# Side-chain replacements in a nanobody against a bacterial cupin

Target, a bacterial cupin type-2 domain-containing protein: MPQYFIDPKTLPSKEIAPGTQIRVAYGDKIMLSFVEIQPGSLVPMHSHPHEQGGVCLEGSFEFTIGGETRIVRKGEGWMIPGGVVHSARGLDGEAYVLDIFYPHREEYK

Starting nanobody (VHH, 115 residues): QLQLVESGGGLVQAGGSMRLSCAASWNIIDEVVGWHRQAPGKQRELVAKIYGTDTDYADSVKGRFTISRDNTKNTVYLQMNSLKVEDTAVYYCAASFRFVAREYWGQGTQVTVSS

The predicted pose of the binder on its target:
């Protein structure tokens, strides 16, 4: 039976940078990545072919996308085409983020 | 590295008062912060918790204990009044960010209530 509902707390945690962890769920096409960003954590500048959208669920963090840097707060979102470089930095509190990838990222499974 | 540091514990006579402090090394404005205690031979139990302005207390301490926070100092307090010998325990501060499973814990501070 397919599982339609997701509780991120039941998903395995994977650290993708010091102080930043993800918990993922995916279907055939898209991936949801629930991201915990600790204060001061840096996800270094990188790019990938996957399109990435998302929203800040709680807290705030600094997001640099294609050379533009913003403080992203609860309720605000982004849309990053494949190949566009980006990085994220934790501020002075914790942040909780939803990222959505298409296609799903094999290295996150 | 995220740290919680408890202070204010010690020896107090029954009926007395004591205030515990929990200082965080990060901005805890969005954290659920709680005080827990563990008496010898017993399981750790929640005493009080605070999130924003919302507070909740264990029945055994209602009316005697008050949890509060100072967001400018990233510090949460537990004011303990009308202390009883049964309140003797190690008191731990814990913080959690809503919607995630991870909790952060302090090392604890001993509270001893003598009759």
């Amino acid at each position: 039976m397919p599982q339609y509902f997701i509780d991120p707390k039941t998903l395995p945690s994977k650290e993708i940078a010091p102080g930043t962890q993800i918990r993922v769920a995916y279907g055939d096409k898209i991936m949801l990545s629930f991201v915990e960003i600790q204060p001061g954590s840096l996800v270094p500048m990188h790019s990938h072919p996957h399109e990435q959208g998302g929203v800040c669920l709680e807290g705030s963090f600094e997001f640099t996308i294609g050379g533009e840097t913003r403080i992203v707060r609860k309720g605000e979102g982004w849309m990053i085409p494949g190949g566009v470089v980006h990085s994220a930095r934790g501020l002075d509190g914790e942040a909780y983020v939803l990222d959505i990838f298409y296609p799903h990222r094999e290295e996150y499974k | 590295q995220l740290q919680l540091v408890e202070s204010g514990g010690g020896l107090v006579q029954a009926g007395g008062s004591m205030r515990l402090s929990c200082a965080a090394s990060w901005n805890i404005i969005d954290e659920v912060v709680g005080w827990h205690r563990q008496a010898p031979g017993k399981q750790r139990e929640l005493v009080a918790k605070i999130y924003g302005t919302d507070t909740d207390y264990a029945d055994s301490v209602k009316g005697r204990f008050t949890i509060s926070r100072d967001n400018t100092k990233n510090t949460v307090y537990l004011q303990m009044n009308s202390l009883k010998v049964e309140d003797t325990a190690v008191y731990y501060c814990a913080a959690s960010f809503r919607f995630v499973a991870r909790e952060y814990w302090g090392q604890g501070t001993q509270v001893t209530v003598s009759s």

The site combines target strand residues, including Gln21, Arg23, Glu36, Glu58 and Tyr96, with loops carrying Gln38, Pro39, Asp92 and Glu94, and a helical segment at Pro8 and Lys9. It is rich in acidic side chains but also offers nonpolar surface. Numbering is sequential along each chain and follows no antibody scheme.

Every structure and outcome here comes from computation, and none from measurement. Each candidate is built on, and compared with, the best design so far, called the baseline.

## 1. A101P

Binder Ala101, in CDR3, only grazes target Lys9 and Arg23. Variant A101P is predicted to be strongly affinity-lowering. No reliable pose emerges. Proline restricts the backbone, so it may force a shape that this loop, with its present neighbouring residues, cannot accommodate.

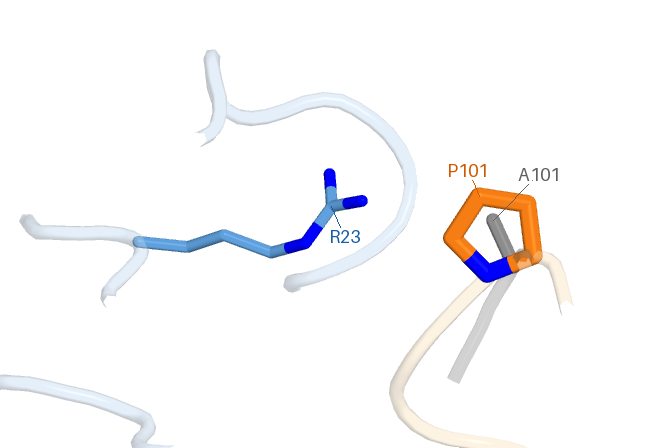
A101P beside target Arg23, with the old side chain in gray, the new one in orange and the target in blue. These views use one predicted model apiece and draw its polar contacts as dashes; the text counts only contacts that most of the models share.

## 2. E31N

Binder Glu31, in CDR1, lies close to target Glu94, which is also negative. Bottom line on E31N: much poorer predicted binding. Removing a like charge looks helpful on paper, yet the binder can no longer be placed with confidence. The contacts do not explain the loss.

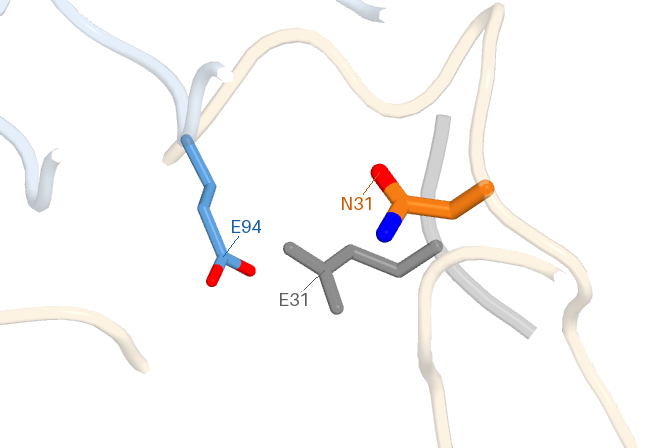
E31N next to target Glu94.

## 3. R102Y

Binder Arg102, in CDR3, hydrogen-bonds to target Gln21 and forms a salt bridge with Glu36. Computed affinity after R102Y stands far below that of the baseline. The binding geometry becomes uncertain. Tyrosine cannot keep the salt bridge, and its rigid ring probably suits this polar patch less well than a flexible cation does.

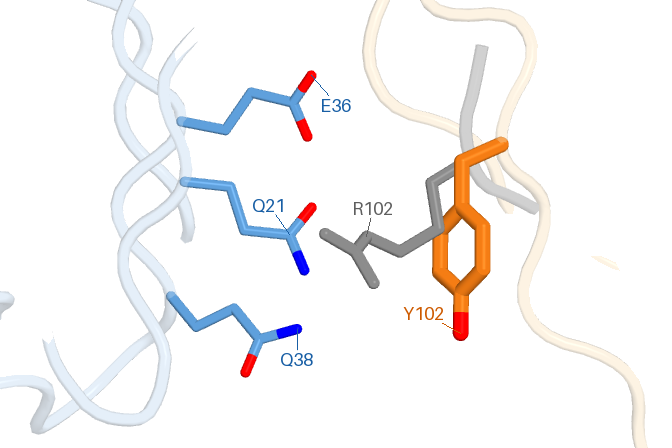
R102Y laid onto the baseline pose, with target Gln21, Glu36 and Gln38.

## 4. F99L

Binder Phe99, in CDR3, rests against target Tyr96. The F99L variant, set against the baseline, is a stronger predicted binder and is carried forward.

Leu99 keeps the Tyr96 contact. Elsewhere, binder Arg98 settles against target Glu58, binder Asp30 is no longer close to that like charge, and binder Arg102 loses its hydrogen bond to Gln21. The smaller aliphatic side chain may let the loop seat more comfortably while still covering the tyrosine.

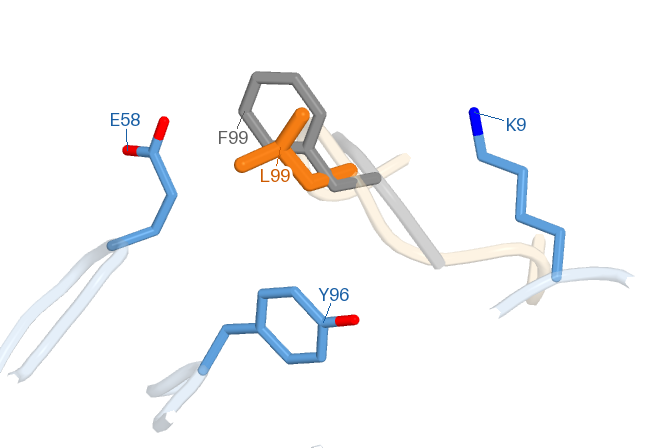
F99L with target Lys9, Glu58 and Tyr96.

## 5. L99Y + V100A + A101P

In the baseline's CDR3, Leu99 contacts target Tyr96, Val100 contacts Glu36 and Tyr96, and Ala101 lies against Lys9. With L99Y + V100A + A101P, this binder is expected to grip the target better, and it becomes the baseline.

Tyr99 only brushes Tyr96, while Ala100 keeps Tyr96 and gives up Glu36. Pro101 nestles among target Pro8, Lys9, Arg23 and Tyr96. Binder Leu2 and Tyr104 gain packing against target Glu94, and binder Arg98 leaves Glu58. This comparison cannot credit any single replacement. Since A101P alone fares badly in candidate 1, the effect of proline appears to depend on its neighbours.

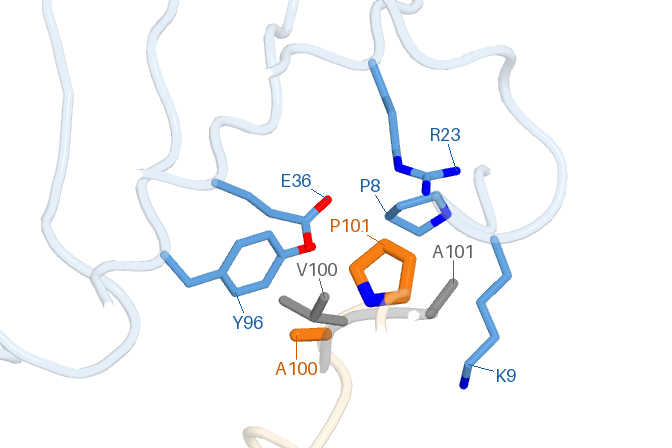
A101P and V100A with target Pro8, Lys9, Arg23, Glu36 and Tyr96.

## 6. E31Y

Binder Glu31 still faces the like charge of target Glu94. Variant E31Y is modelled as sharply affinity-lowering.

Tyr31 hydrogen-bonds to Glu94 and lies against it, but binder Leu2 loses target Gln38, binder Trp26 loses Pro39, and binder Asn27 loses its backbone hydrogen bond with Asp92. The local gain plausibly comes at the cost of displacing this edge of the interface, although that would not account for the asparagine result.

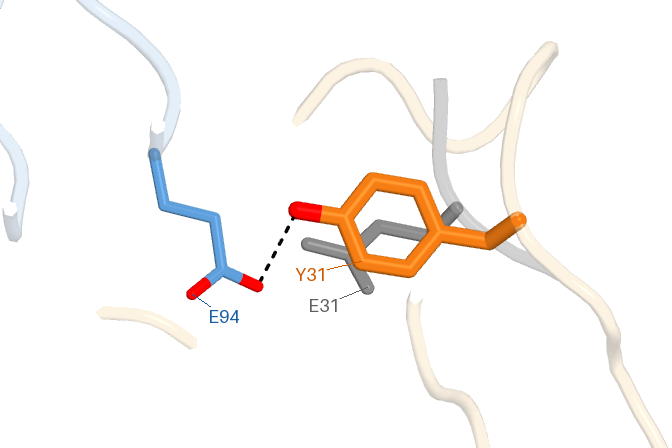
E31Y beside target Glu94.

## 7. Y104R

Binder Tyr104, in CDR3, leans on target Glu94 and hydrogen-bonds to it. Bottom line on Y104R: predicted binding is essentially unaffected, and the baseline keeps tyrosine.

Arg104 forms a salt bridge with the same glutamate, and binder Pro101 picks up target Glu36. One polar interaction seems to substitute for another, perhaps because the cost of stripping water from the charges offsets their attraction.

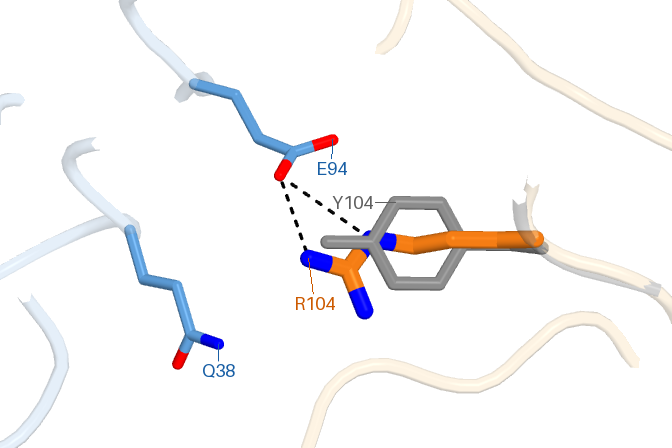
Y104R with target Gln38 and Glu94.

## 8. F97I + R98Y + P101N

Binder Phe97, in CDR3, sits against target Glu58, Glu94, Ala95 and Tyr96. Binder Arg98 has no persistent partner, and Pro101 touches target Pro8, Lys9, Arg23 and Tyr96. Predicted affinity after F97I + R98Y + P101N stands far below that of the baseline.

The candidate has no dependable pose. Altering two well-packed residues at once is a likely cause, but the effects of the three replacements cannot be separated.

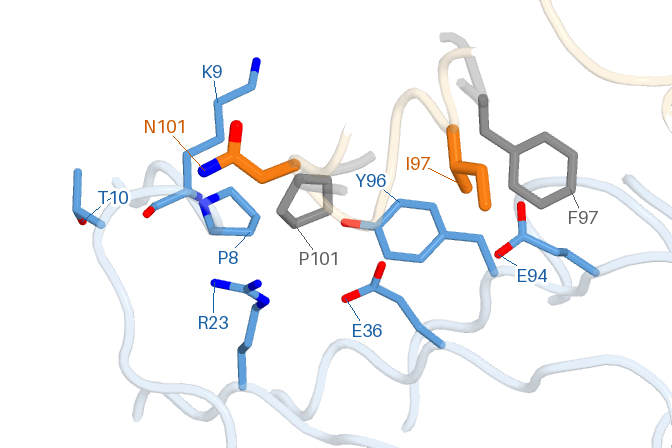
P101N and F97I laid onto the baseline pose, with target residues including Pro8, Lys9, Arg23, Glu94 and Tyr96.

## 9. P101W

Binder Pro101 occupies the space bounded by target Pro8, Lys9, Arg23 and Tyr96. The P101W variant, set against the baseline, is computed to be a far weaker binder.

Trp101 contacts target Arg23, Phe34, Glu36 and Tyr96, with a backbone hydrogen bond to Glu36, and binder Tyr51 gains a hydrogen bond to Lys74. However, the Pro8 and Lys9 contacts disappear, as does that of binder Leu2 with Glu94. The new interactions apparently cannot replace proline's fit against the helix or its restraint of the loop.

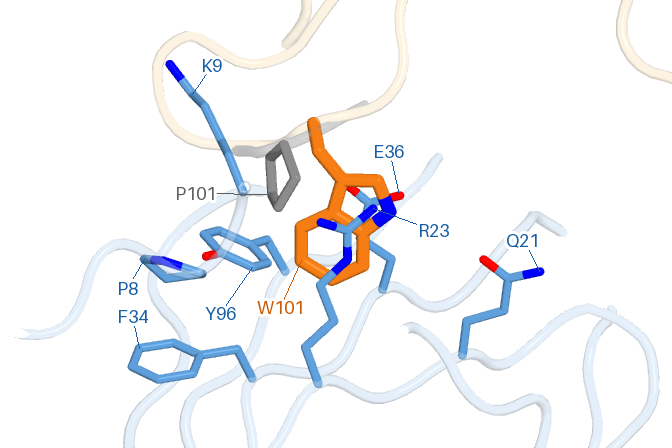
P101W among target Pro8, Lys9, Arg23, Phe34, Glu36 and Tyr96.

## 10. W26H

Binder Trp26, in CDR1, lies against target Pro39. With W26H, this binder is predicted to grip the target much worse. Its placement is unresolved. Aromatic faces pair well with proline rings, and the smaller, more polar histidine probably offers too little of that surface.

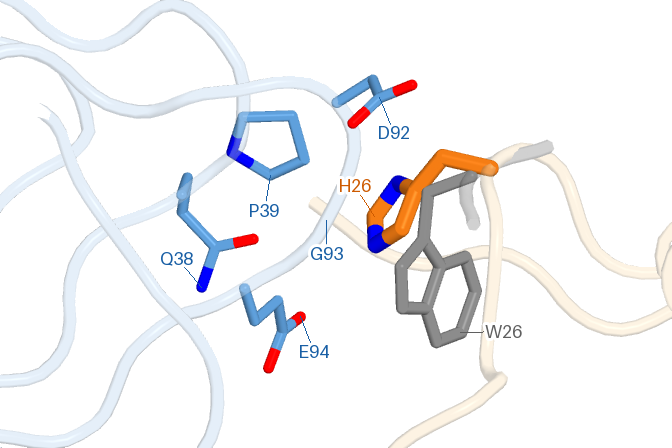
W26H with target Gln38, Pro39, Asp92, Gly93 and Glu94.

## 11. A100L

The small binder residue Ala100 touches target Tyr96. Variant A100L is predicted to lower affinity greatly. Leu100 keeps Tyr96 and also reaches target Glu36, so lost contacts are not the explanation. The extra bulk may strain the loop beside Pro101 or shield the carboxylate from water without giving it a polar partner.

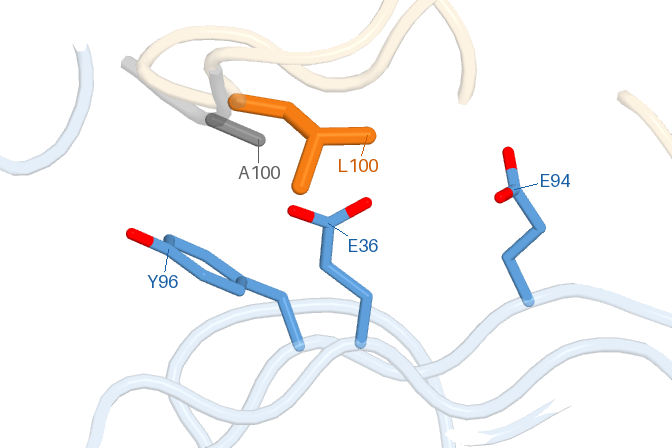
A100L with target Glu36, Glu94 and Tyr96.

## 12. F97L

Binder Phe97 spans target Glu58 and the stretch from Glu94 to Tyr96. Bottom line on F97L: far poorer modelled binding. No convincing complex forms in the prediction. Leucine preserves hydrophobicity, which suggests that this position also needs the size or flatness of the ring.

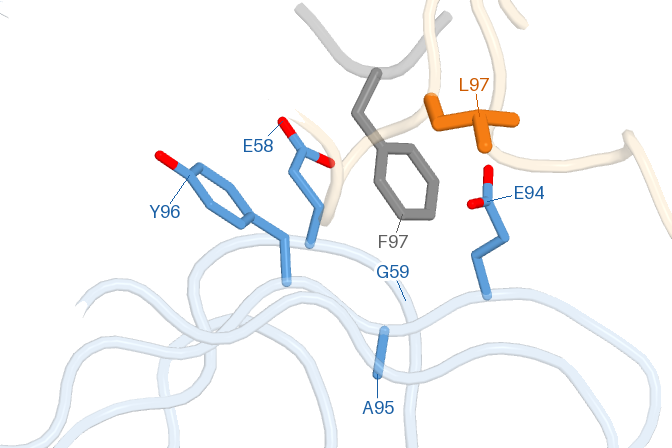
F97L laid onto the baseline pose, with target Glu58, Gly59, Glu94, Ala95 and Tyr96.

## 13. R102N

In the current baseline, binder Arg102 makes only glancing contact with target Gln21, Glu36 and Gln38. Expected affinity after R102N stands far below that of the baseline.

Asn102 nevertheless hydrogen-bonds to target Gln21, Arg23 and Glu36, adding packing and a backbone hydrogen bond at Glu36. Binder Phe97 gains target Gly59, and binder Tyr99 closes onto Glu58 and Tyr96. These contacts do not explain the result. Both asparagine and tyrosine remove a positive charge near an acidic surface, which may be the shared penalty.

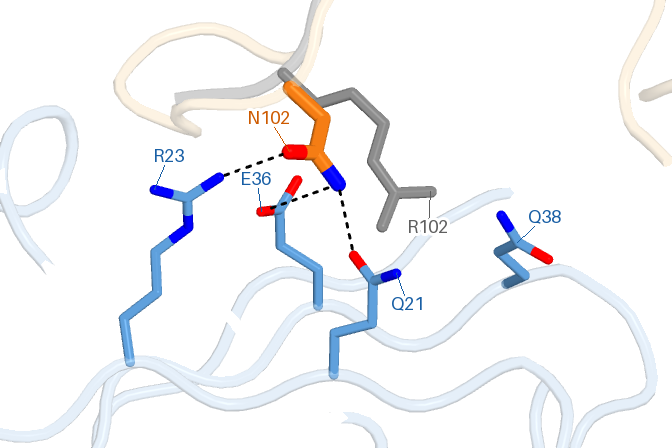
R102N with target Gln21, Arg23, Glu36 and Gln38.

## 14. A100V

This replacement returns binder Ala100, which contacts target Tyr96, to the starting valine. The A100V variant, set against the baseline, is a much weaker predicted binder.

It yields no trustworthy pose. This isolates one part of candidate 5 and shows that alanine matters in this background. Candidate 1 also pairs Val100 with Pro101, so a branched side chain just before the proline may obstruct the loop shape needed here, consistent with the leucine result.

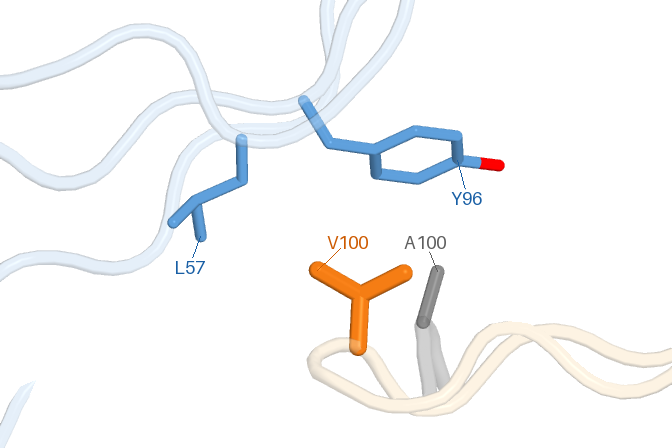
A100V with target Leu57 and Tyr96.

## 15. F97A

The ring of binder Phe97 lies across target Glu58, Glu94, Ala95 and Tyr96. With F97A, this binder is modelled as gripping the target far worse. The docking is again uncertain. A methyl group presumably leaves most of the ring's space empty, reinforcing the inference from F97L.

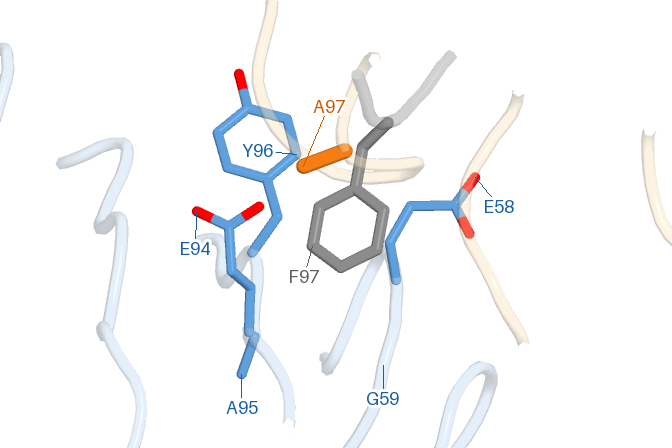
F97A laid onto the baseline pose, with target Glu58, Gly59, Glu94, Ala95 and Tyr96.

## 16. Y51R

Binder Tyr51, in CDR2, now only skims target Glu58 and Lys74. Variant Y51R is computed to be strongly affinity-lowering. No well-defined pose is available to explain why. Arginine could in principle pair with Glu58, but it might also be repelled by Lys74 or remove support that the ring gives to the binder's own loops.

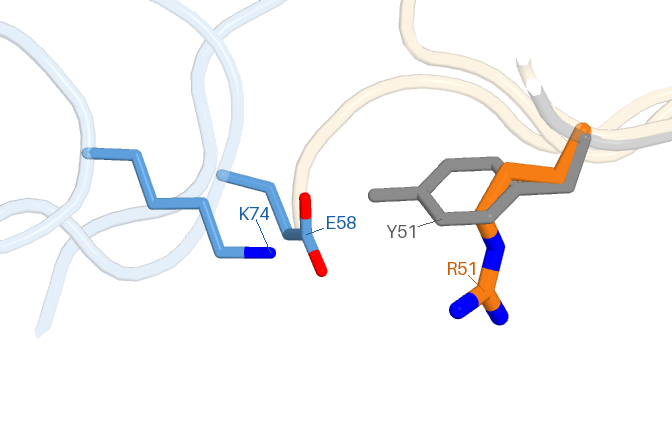
Y51R laid onto the baseline pose, with target Glu58 and Lys74.

## 17. Y99L

Binder Tyr99 has only marginal contact with target Tyr96. Bottom line on Y99L: improved predicted binding, and the replacement is kept.

Leu99 fits against target Glu58 and Tyr96 and makes a backbone hydrogen bond to Glu58. Binder Arg98 gains a backbone hydrogen bond to that same glutamate, and binder Pro101 reaches target Glu36. Leucine now outranks both aromatic residues seen here, each in its own background, possibly because it lets the main chain approach the target more closely.

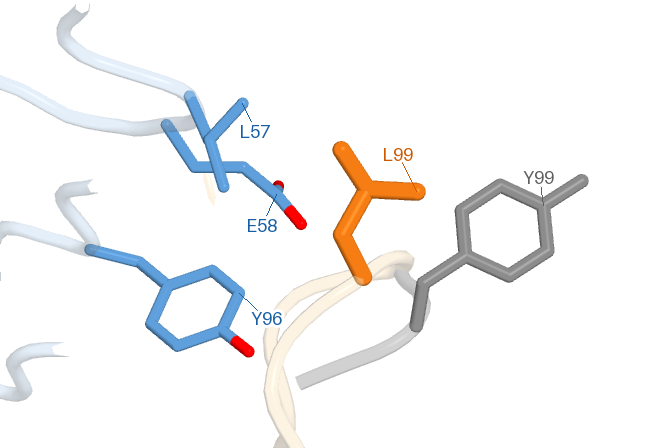
Y99L with target Leu57, Glu58 and Tyr96.

## The resulting design

The best design overall is candidate 17: QLQLVESGGGLVQAGGSMRLSCAASWNIIDEVVGWHRQAPGKQRELVAKIYGTDTDYADSVKGRFTISRDNTKNTVYLQMNSLKVEDTAVYYCAASFRLAPREYWGQGTQVTVSS

It differs from the start by F99L + V100A + A101P and ranks far above it in predicted binding. Confidence in its modelled interface is moderate.

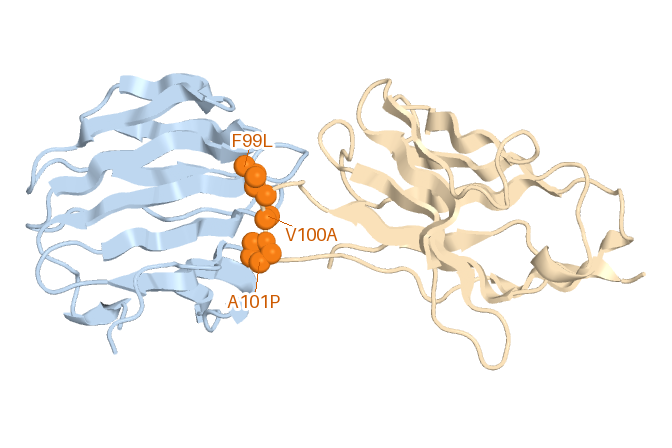
The whole final complex, with the target in pale blue, the binder in pale orange and the side chains of F99L + V100A + A101P as orange spheres.

## What this target wants from a binder

The predictions favor a closely fitted CDR3 around target Tyr96 and Glu58. On the binder, that means an aromatic ring at Phe97, an aliphatic side chain at Leu99, and a small Ala100 followed by Pro101, which reaches target Lys9 and Arg23. The last two are best treated as a pair.

Around this core, they favor the broad ring of binder Trp26 against target Pro39 and a positive Arg102 near Gln21 and Glu36. Binder position 104 accepts either tyrosine or arginine as a partner for target Glu94. Binder Glu31 and Tyr51 outperform the alternatives tried, for reasons the contacts leave unclear. Binder Leu2 and Asn27 also engage the target's loops, but neither is varied.

The predictions argue against shrinking the rings at binder positions 26 and 97, enlarging position 100 beside the proline, placing tryptophan at 101, or removing the charge at 31 or 102. They also caution against choosing a replacement for its added hydrogen bonds alone, since E31Y, P101W and R102N all gain them and are all predicted to bind far worse.